Q: A lone phenylalanine is the only aromatic residue at this site, in a loop beside helices rich in glutamate, alanine and leucine. It belongs to the target, an MmcQ/YjbR family DNA-binding protein from an Acidimicrobiales bacterium, and the binder is a nanobody.

Target sequence: MLNKLRSVVLSLPGVEERVSHHAPSFYVRSKSFCRFHDVEFGSDDRVALWCRAPSGAAAELSTAEPERFFQPTPSASGVFADWLGVYLDTVGSDAPDWKELGAMLEEAYRLVAPKRLAAELDQR

Starting nanobody: EVQLVESGGGLVQPGGSLRLSCAASGFNIGVYAIAWFRQAPGKEREGVSGISTATGRTYYADSVKGRFTISSDNAKNTVYLQMNSLRPEDTAVYYCARSLLWSLRILDPSDADYWGKGTLVTVSS

Predicted starting complex, target first:
């Protein structure tokens, strides 16, 4: 699952992988937009990714579709309100839909990437 | 209860203009994509224009490029379609619809999960 995630996000212009807080994390110019979590990388018992999302998206989507989405780090301060948790290990489903996940991760990238780099993606 | 309410339809002469509004309630448009579709009598529903409200990316069918402009006012939870240089072939019921922000085909009606009831636009002399 992590290698598939790498193949998707590292194809985006200017993306680098780093380890941050014991998890694989993906950055464009110093801004992170995606993190991978499983038991090996600090998850309790689920395989998931965290990605950037519009403010309020995590709360709204986790309420509407709690089997797919969650709030990665619920906090009284709301520090991670701009991050969406996405389960990758849904029970009773086939392998994750990497076309949908790829589109989701591209939107996360566009929220933080410099416009010049995002424009390279539009030219492909 | 998710609702999308279209308004601004009516009768207009060829070459005229109309502005459609899509007022959303029960959800925040800023976390979704919103698109306009239209259906003329005896024809299939077709995509017209869409917007990713978080990033501001816009999408247009070839038949309306340069004539129609989509925009959003996220504070009012509303999407607009400015329709200029209207032609008789633009006559249709216009629907506003919601899809996920990352919809792969924002102008494909199968990607939408909620629909408004539609507003009629008639372009006729």
């Amino acid at each position: 699952m992590l290698n598939k995630l790498r193949s998707v996000v590292l194809s985006l212009p200017g993306v680098e992988e780093r380890v941050s807080h014991h998890a694989p994390s993906f950055y464009v110019r110093s801004k992170s937009f995606c993190r991978f979590h499983d038991v090996e990388f600090g998850s309790d018992d689920r395989v998931a990714l965290w990605c950037r999302a519009p403010s309020g998206a995590a709360a709204e989507l986790s309420t509407a579709e709690p089997e797919r989405f969650f709030q990665p780090t619920p906090s009284a301060s709301g520090v991670f309100a701009d991050w969406l948790g996405v389960y990758l290990d849904t029970v009773g489903s086939d392998a994750p839909d990497w076309k949908e996940l790829g589109a989701m991760l591209e939107e996360a990238y566009r929220l933080v990437a410099p416009k010049r780099l995002a424009a390279e993606l539009d030219q492909r | 209860e998710v609702q999308l309410v279209e308004s601004g339809g009516g009768l207009v002469q060829p070459g005229g203009s109309l502005r459609l509004s899509c007022a959303a309630s029960g959800f925040n448009i800023g976390v979704y994509a919103i698109a306009w579709f239209r259906q003329a009598p005896g024809k299939e529903r077709e995509g017209v224009s869409g917007i990713s409200t978080a990033t501001g990316r816009t999408y247009y069918a070839d038949s309306v490029k340069g004539r129609f402009t989509i925009s959003s006012d996220n504070a009012k939870n509303t999407v607009y379609l400015q329709m200029n240089s209207l032609r008789p072939e633009d006559t249709a019921v216009y629907y506003c619809a919601r899809s996920l922000l990352w919809s792969l085909r924002i102008l494909d009606p199968s990607d939408a999960d909620y629909w408004g009831k539609g507003t009629l636009v008639t372009v006729s002399s």

How do the two meet?

A: All structures and binding effects here are computed, not measured. With each chain numbered sequentially, the nanobody's CDR1 lies against target A57, E60 and L61, and CDR2 against P54, R110 and L111. CDR3 reaches that phenylalanine, F69, and the helix from K99 to E107. Each mutant is compared with the template, the best design so far.

Q: What does S52Y/A54F do in CDR2?

A: S52 grazes target E107, and A54 rests on target P54. With both replaced, the modelled interaction gets weaker. The mutant has no reliable pose, perhaps because there is too little room for two new rings.

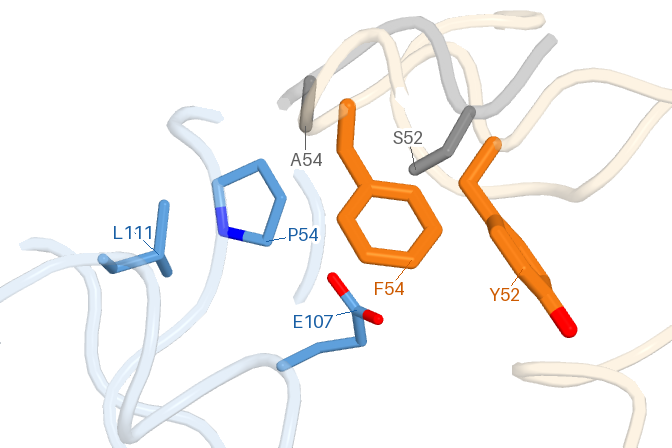
S52Y/A54F near target P54, E107 and L111, with old side chains in gray, new ones in orange and target residues in blue. The close-ups each come from a single predicted structure, whose polar contacts are dashed; some don't hold up in repeat predictions, and the text doesn't count them.

Q: What about F27I/W102R?

A: F27 in CDR1 only brushes target E60, while W102 in CDR3 lies against target L61, F69, L84, E100, A103 and M104 and hydrogen-bonds to E100. Predicted affinity falls. No dependable pose emerges. A charge in that largely hydrophobic patch is a plausible cause, though F27I may contribute.

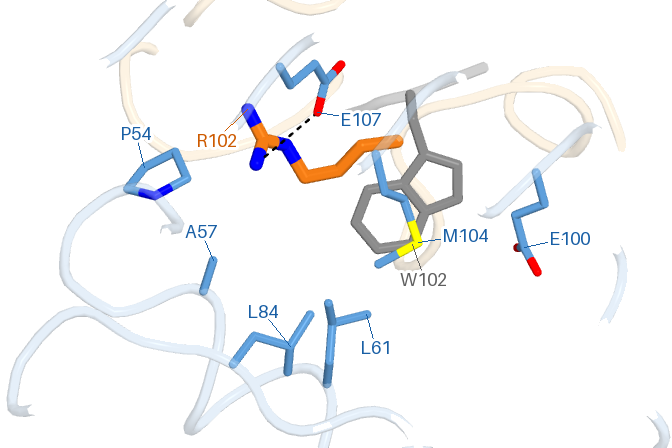
W102R among target P54, L61, L84, M104 and E107.

Q: And F27R alone?

A: It replaces the ring at the edge of target E60, and the predicted effect is negative. Arginine could in principle pair with that glutamate, but the placement is too uncertain for contacts to explain the result.

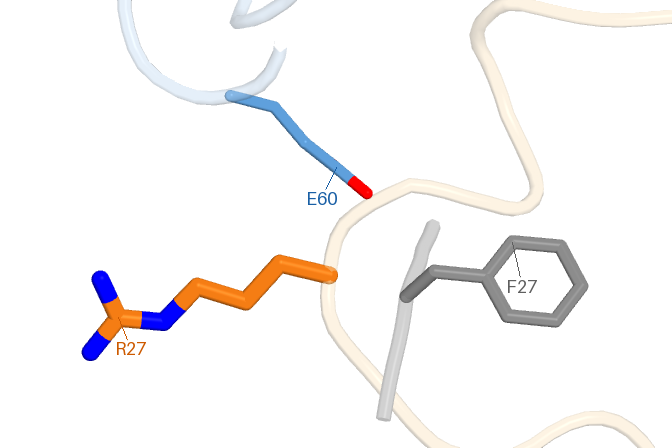
F27R near target E60, with the mutant laid onto the template's pose.

Q: How does R57D/W102M fare?

A: R57 in CDR2 forms a salt bridge with target D122 and lies against the like-charged R110, while W102 covers the hydrophobic patch. The modelled interaction weakens, again without a trustworthy pose. Aspartate cannot keep that bridge and methionine lacks tryptophan's broad face, so either could be responsible.

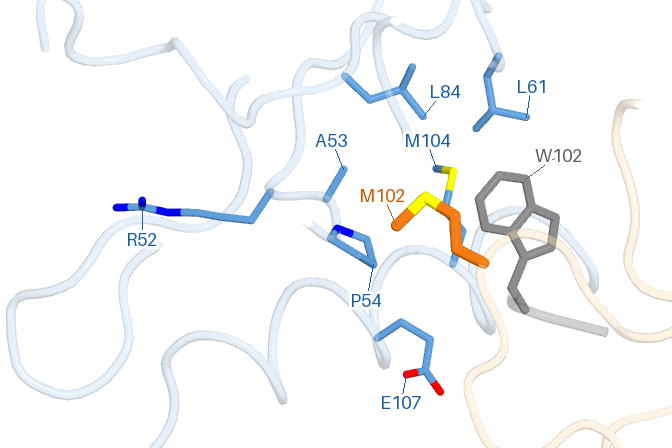
W102M beside target A53, P54, L61, L84 and M104.

Q: What happens with L100K/S103F in CDR3?

A: L100 skims target R68 and E100, and S103 has no lasting contact. Predicted affinity rises sharply, and this mutant becomes the template. F103 settles on target A103, M104 and E107, while K100 only grazes L61. The pose shifts: R57 trades target D122 for a salt bridge with E107, L101 moves from P54 to L61, and W102 leaves F69. The new ring on the helix is the likelier source of the gain, but the replacements are not separated.

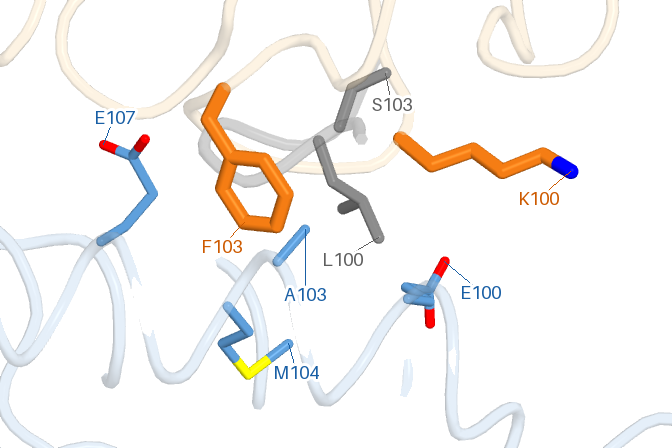
L100K/S103F near target E100, A103, M104 and E107, with the old binder laid onto the new pose.

Q: What comes of V31I/F103L?

A: V31 in CDR1 touches target G56, A57 and E60, and F103 spans A103, M104 and E107. The pair is predicted to be very harmful. I31 loses G56 and L103 loses E107, although R57 regains D122. Leucine may cover too little of the helix, but isoleucine could share the blame.

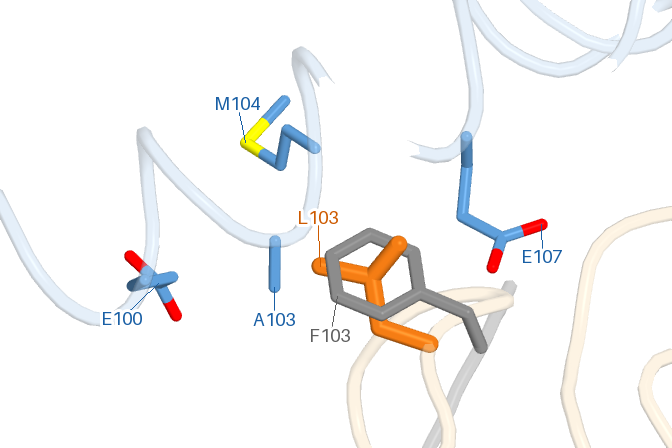
F103L beside target E100, A103, M104 and E107.

Q: Does R105N matter?

A: R105 in CDR3 leans on target A103. The modelled interaction gets weaker. Asparagine holds no steady contact, and L101 also comes away from target F69 and M104, suggesting that the long arginine helps seat the loop.

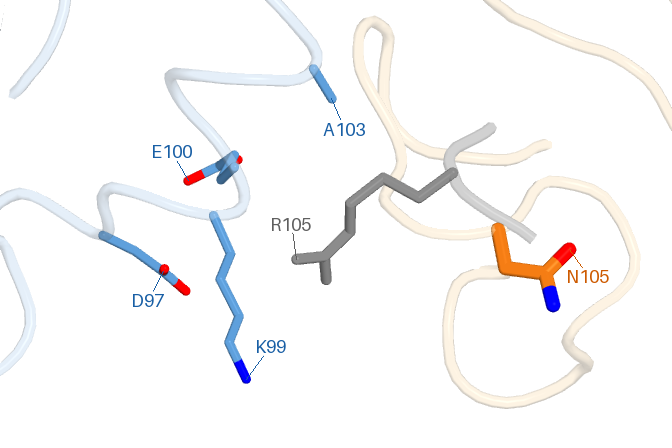
R105N near target D97, K99, E100 and A103.

Q: What about K100R/W102F?

A: K100 hardly touches target L61, and W102 now lies among A53, P54, L61, L84, M104 and E107. The pair is predicted to be harmless, with no clear gain, so the template stays. F102 keeps much of the pocket but loses L84 and M104, and R100 approaches the like-charged target R68. Binder S52 and T55 gain hydrogen bonds to E107 as R57 loses its bridge there. Gains and losses may cancel.

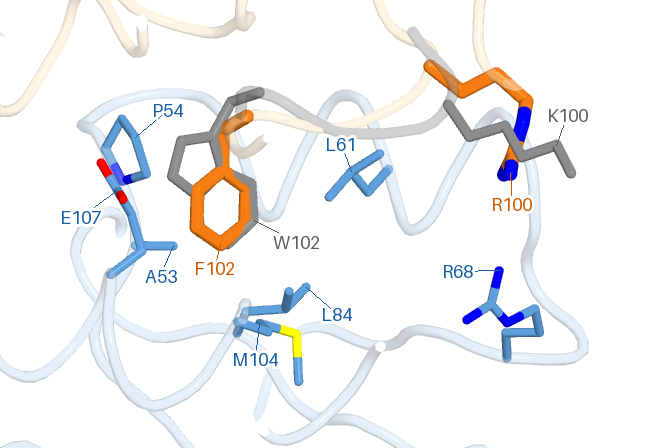
K100R/W102F with target P54, L61, R68, L84, M104 and E107.

Q: And L101F?

A: L101 in CDR3 sits against target L61, F69, E100 and M104. The predicted effect is positive, and F101 is carried forward. It touches the same residues, so the larger, flatter side chain probably fills the space better, even though binder V31 slips off target A57.

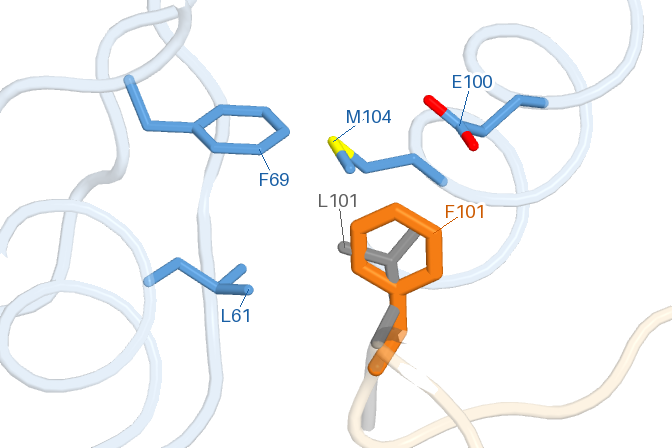
L101F among target L61, F69, E100 and M104.

Q: What does F27R/T55V do?

A: F27 has no stable contact in this template, and T55 in CDR2 just brushes target P54. The modelled interaction gets much stronger, and both replacements join the template. R27 forms a salt bridge with target E60, binder N28 gains a hydrogen bond to it, and V55 presses against P54. Binder V31 returns to A57, while R57 stops leaning on R110. Both new side chains suit their partners, so neither gets sole credit. Since F27R alone is unfavorable in the starting design, any benefit probably depends on the shifted pose or on V55.

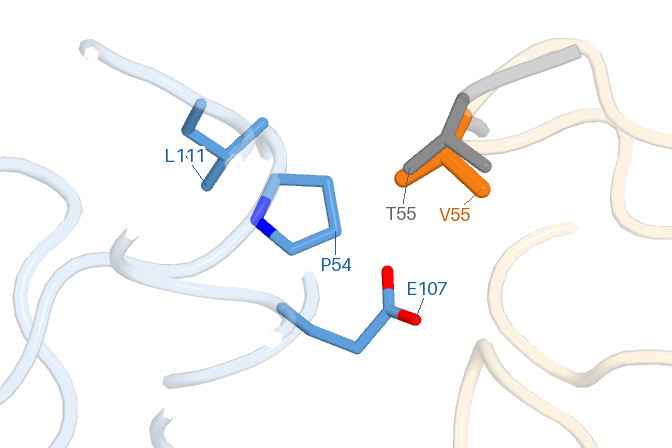
T55V near target P54, E107 and L111.

Q: How about V31F/W102N?

A: V31 rests on target A57 and E60, and W102 fills the pocket around P54, L61, L84 and M104. Predicted affinity falls steeply. No credible pose remains. Small, polar asparagine would leave the pocket underfilled, and F31 may crowd the helix.

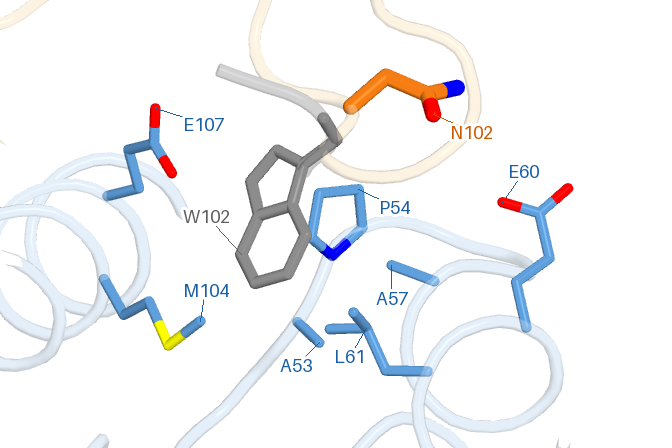
W102N among target A53, P54, A57, L61, M104 and E107.

Q: What follows from N28L/Y32F in CDR1?

A: N28 and Y32 both hydrogen-bond to target E60, and Y32 also lies against L61. The predicted effect is strongly negative. L28 makes no lasting contact, and F32 touches E60 without bonding to it. A new salt bridge from binder K100 to target E100 does not make up the loss. E60 seems to need polar partners, although the two replacements cannot be weighed separately.

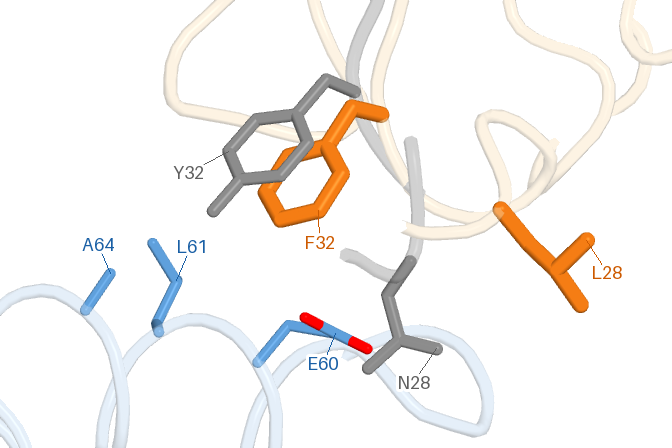
N28L/Y32F beside target E60, L61 and A64.

Q: What does F103L do by itself?

A: It removes the ring lying on target A103, M104 and E107, and the modelled interaction gets much weaker. Leucine keeps A103 and E107 but misses M104. Elsewhere, binder Y32 leaves L61, V55 leaves P54 and W102 leaves L84. The phenyl ring appears to steady the whole interface in a way that hydrophobicity alone does not.

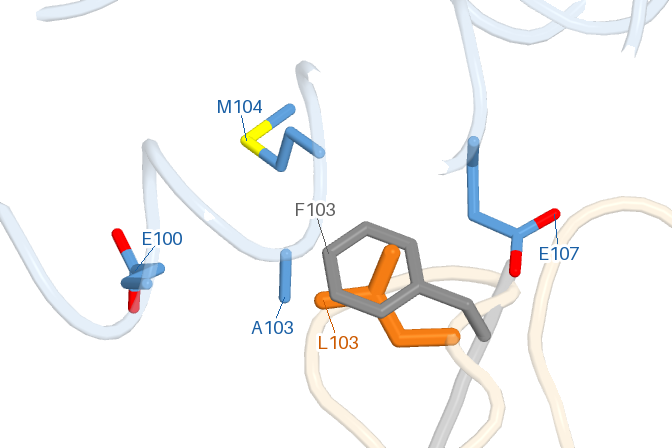
F103L against target E100, A103, M104 and E107.

Q: And A54L/F103Y?

A: Binder A54 sits on target P54, and F103 on the helix around M104. The combination is predicted to be very harmful. The pose moves, L54 lands on target A57, Y103 retains only A103, and binder N28 loses E60. The added hydroxyl or the extra bulk at position 54 could be displacing the nanobody.

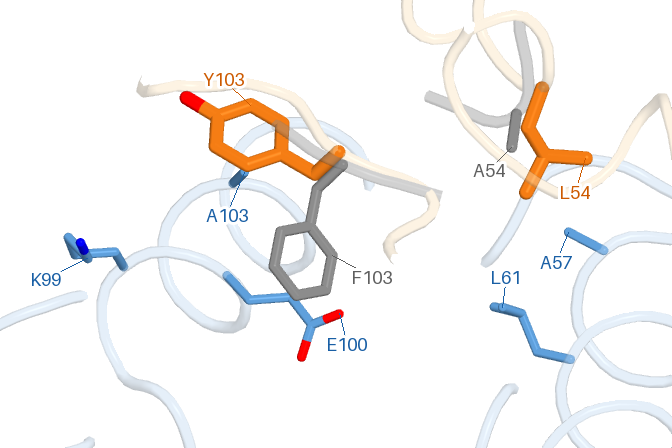
A54L/F103Y near target A57, L61, K99, E100 and A103, with the old binder laid onto the new pose.

Q: What happens with R27F/F101L?

A: R27 bridges to target E60, and F101 lies against L61, F69, E100 and M104. With both returned to the starting residues, predicted affinity falls. L101 keeps the same neighbors, but F27 only skims E60. Binder Y32 loses its hydrogen bond there, and N28 bonds only through its backbone. A looser hold on E60 and poorer filling at position 101 probably both count.

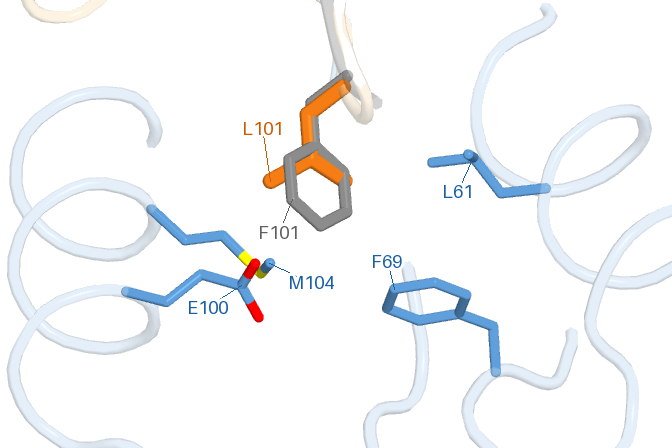
F101L among target L61, F69, E100 and M104.

Q: How does R27Y/W102Y fare?

A: R27 supplies the charge opposite target E60, and W102 reaches from A53 and P54 across to M104 and E107. The modelled interaction weakens greatly. Y27 finds no steady partner, Y102 keeps only L61, and binder Y32 no longer bonds to E60. The hydroxyl may suit the pocket poorly, but the lost salt bridge clouds that reading.

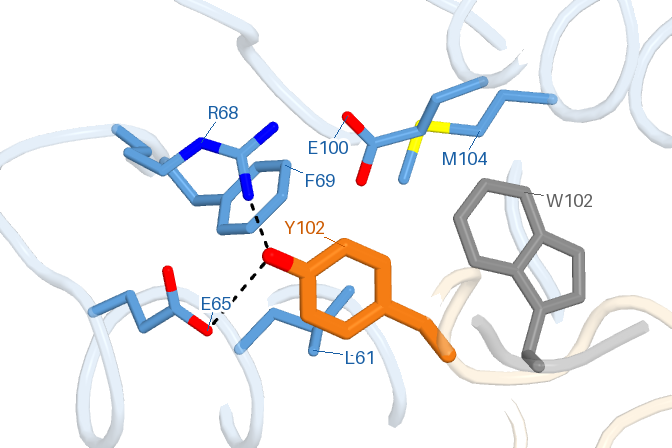
W102Y near target L61, E65, R68, F69, E100 and M104, with the old binder laid onto the new pose.

Q: What about Y32F/F103R?

A: Y32 hydrogen-bonds to target E60 and touches L61, while F103 covers A103, M104 and E107. The predicted effect is strongly negative, and no reliable pose is found. Despite nearby glutamates, arginine is probably a poor substitute for the ring, and the missing tyrosine hydroxyl may add to the damage.

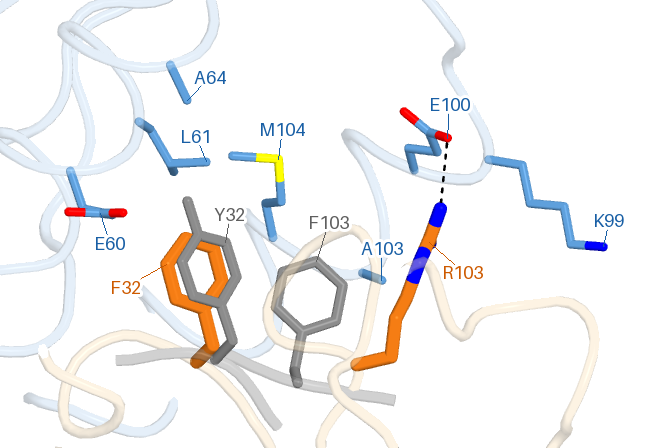
Y32F/F103R with target E60, L61, K99, E100, A103 and M104.

Q: Which design comes out best overall?

A: The one carrying F27R/T55V/L100K/L101F/S103F. Its predicted affinity is far above that of the start, and its interface is modelled with confidence.

Its sequence: EVQLVESGGGLVQPGGSLRLSCAASGRNIGVYAIAWFRQAPGKEREGVSGISTAVGRTYYADSVKGRFTISSDNAKNTVYLQMNSLRPEDTAVYYCARSKFWFLRILDPSDADYWGKGTLVTVSS

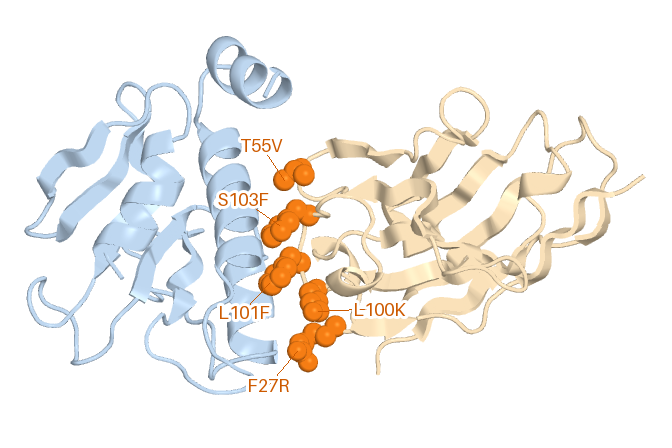
The whole final complex, with the target in pale blue, the binder in pale orange and side chains that differ from the start as orange spheres.

Q: What does this target want from a binder?

A: The predictions favor an aromatic core in CDR3. F101 sits against target L61, F69 and M104, W102 fills the pocket by P54, L61 and L84, and F103 lies on A103, M104 and E107. Leucine does less well at 101 and much less well at 103. Phenylalanine at 102 is tolerated, at least alongside K100R.

Around that core, they favor polar partners for target E60, supplied by binder R27, N28 and Y32, though R27 appears useful only in the right setting. Compact A54 and V55 suit target P54, R57 pairs with target E107, and the long R105 is preferred over asparagine beside target A103.

They argue against stripping the hydrogen bonds from E60, adding bulk at binder positions 31, 52 or 54, and putting charged or polar side chains at 102 or 103. Those cautions come from paired replacements, so they are less certain than the preference for phenylalanine over leucine at 101 and 103.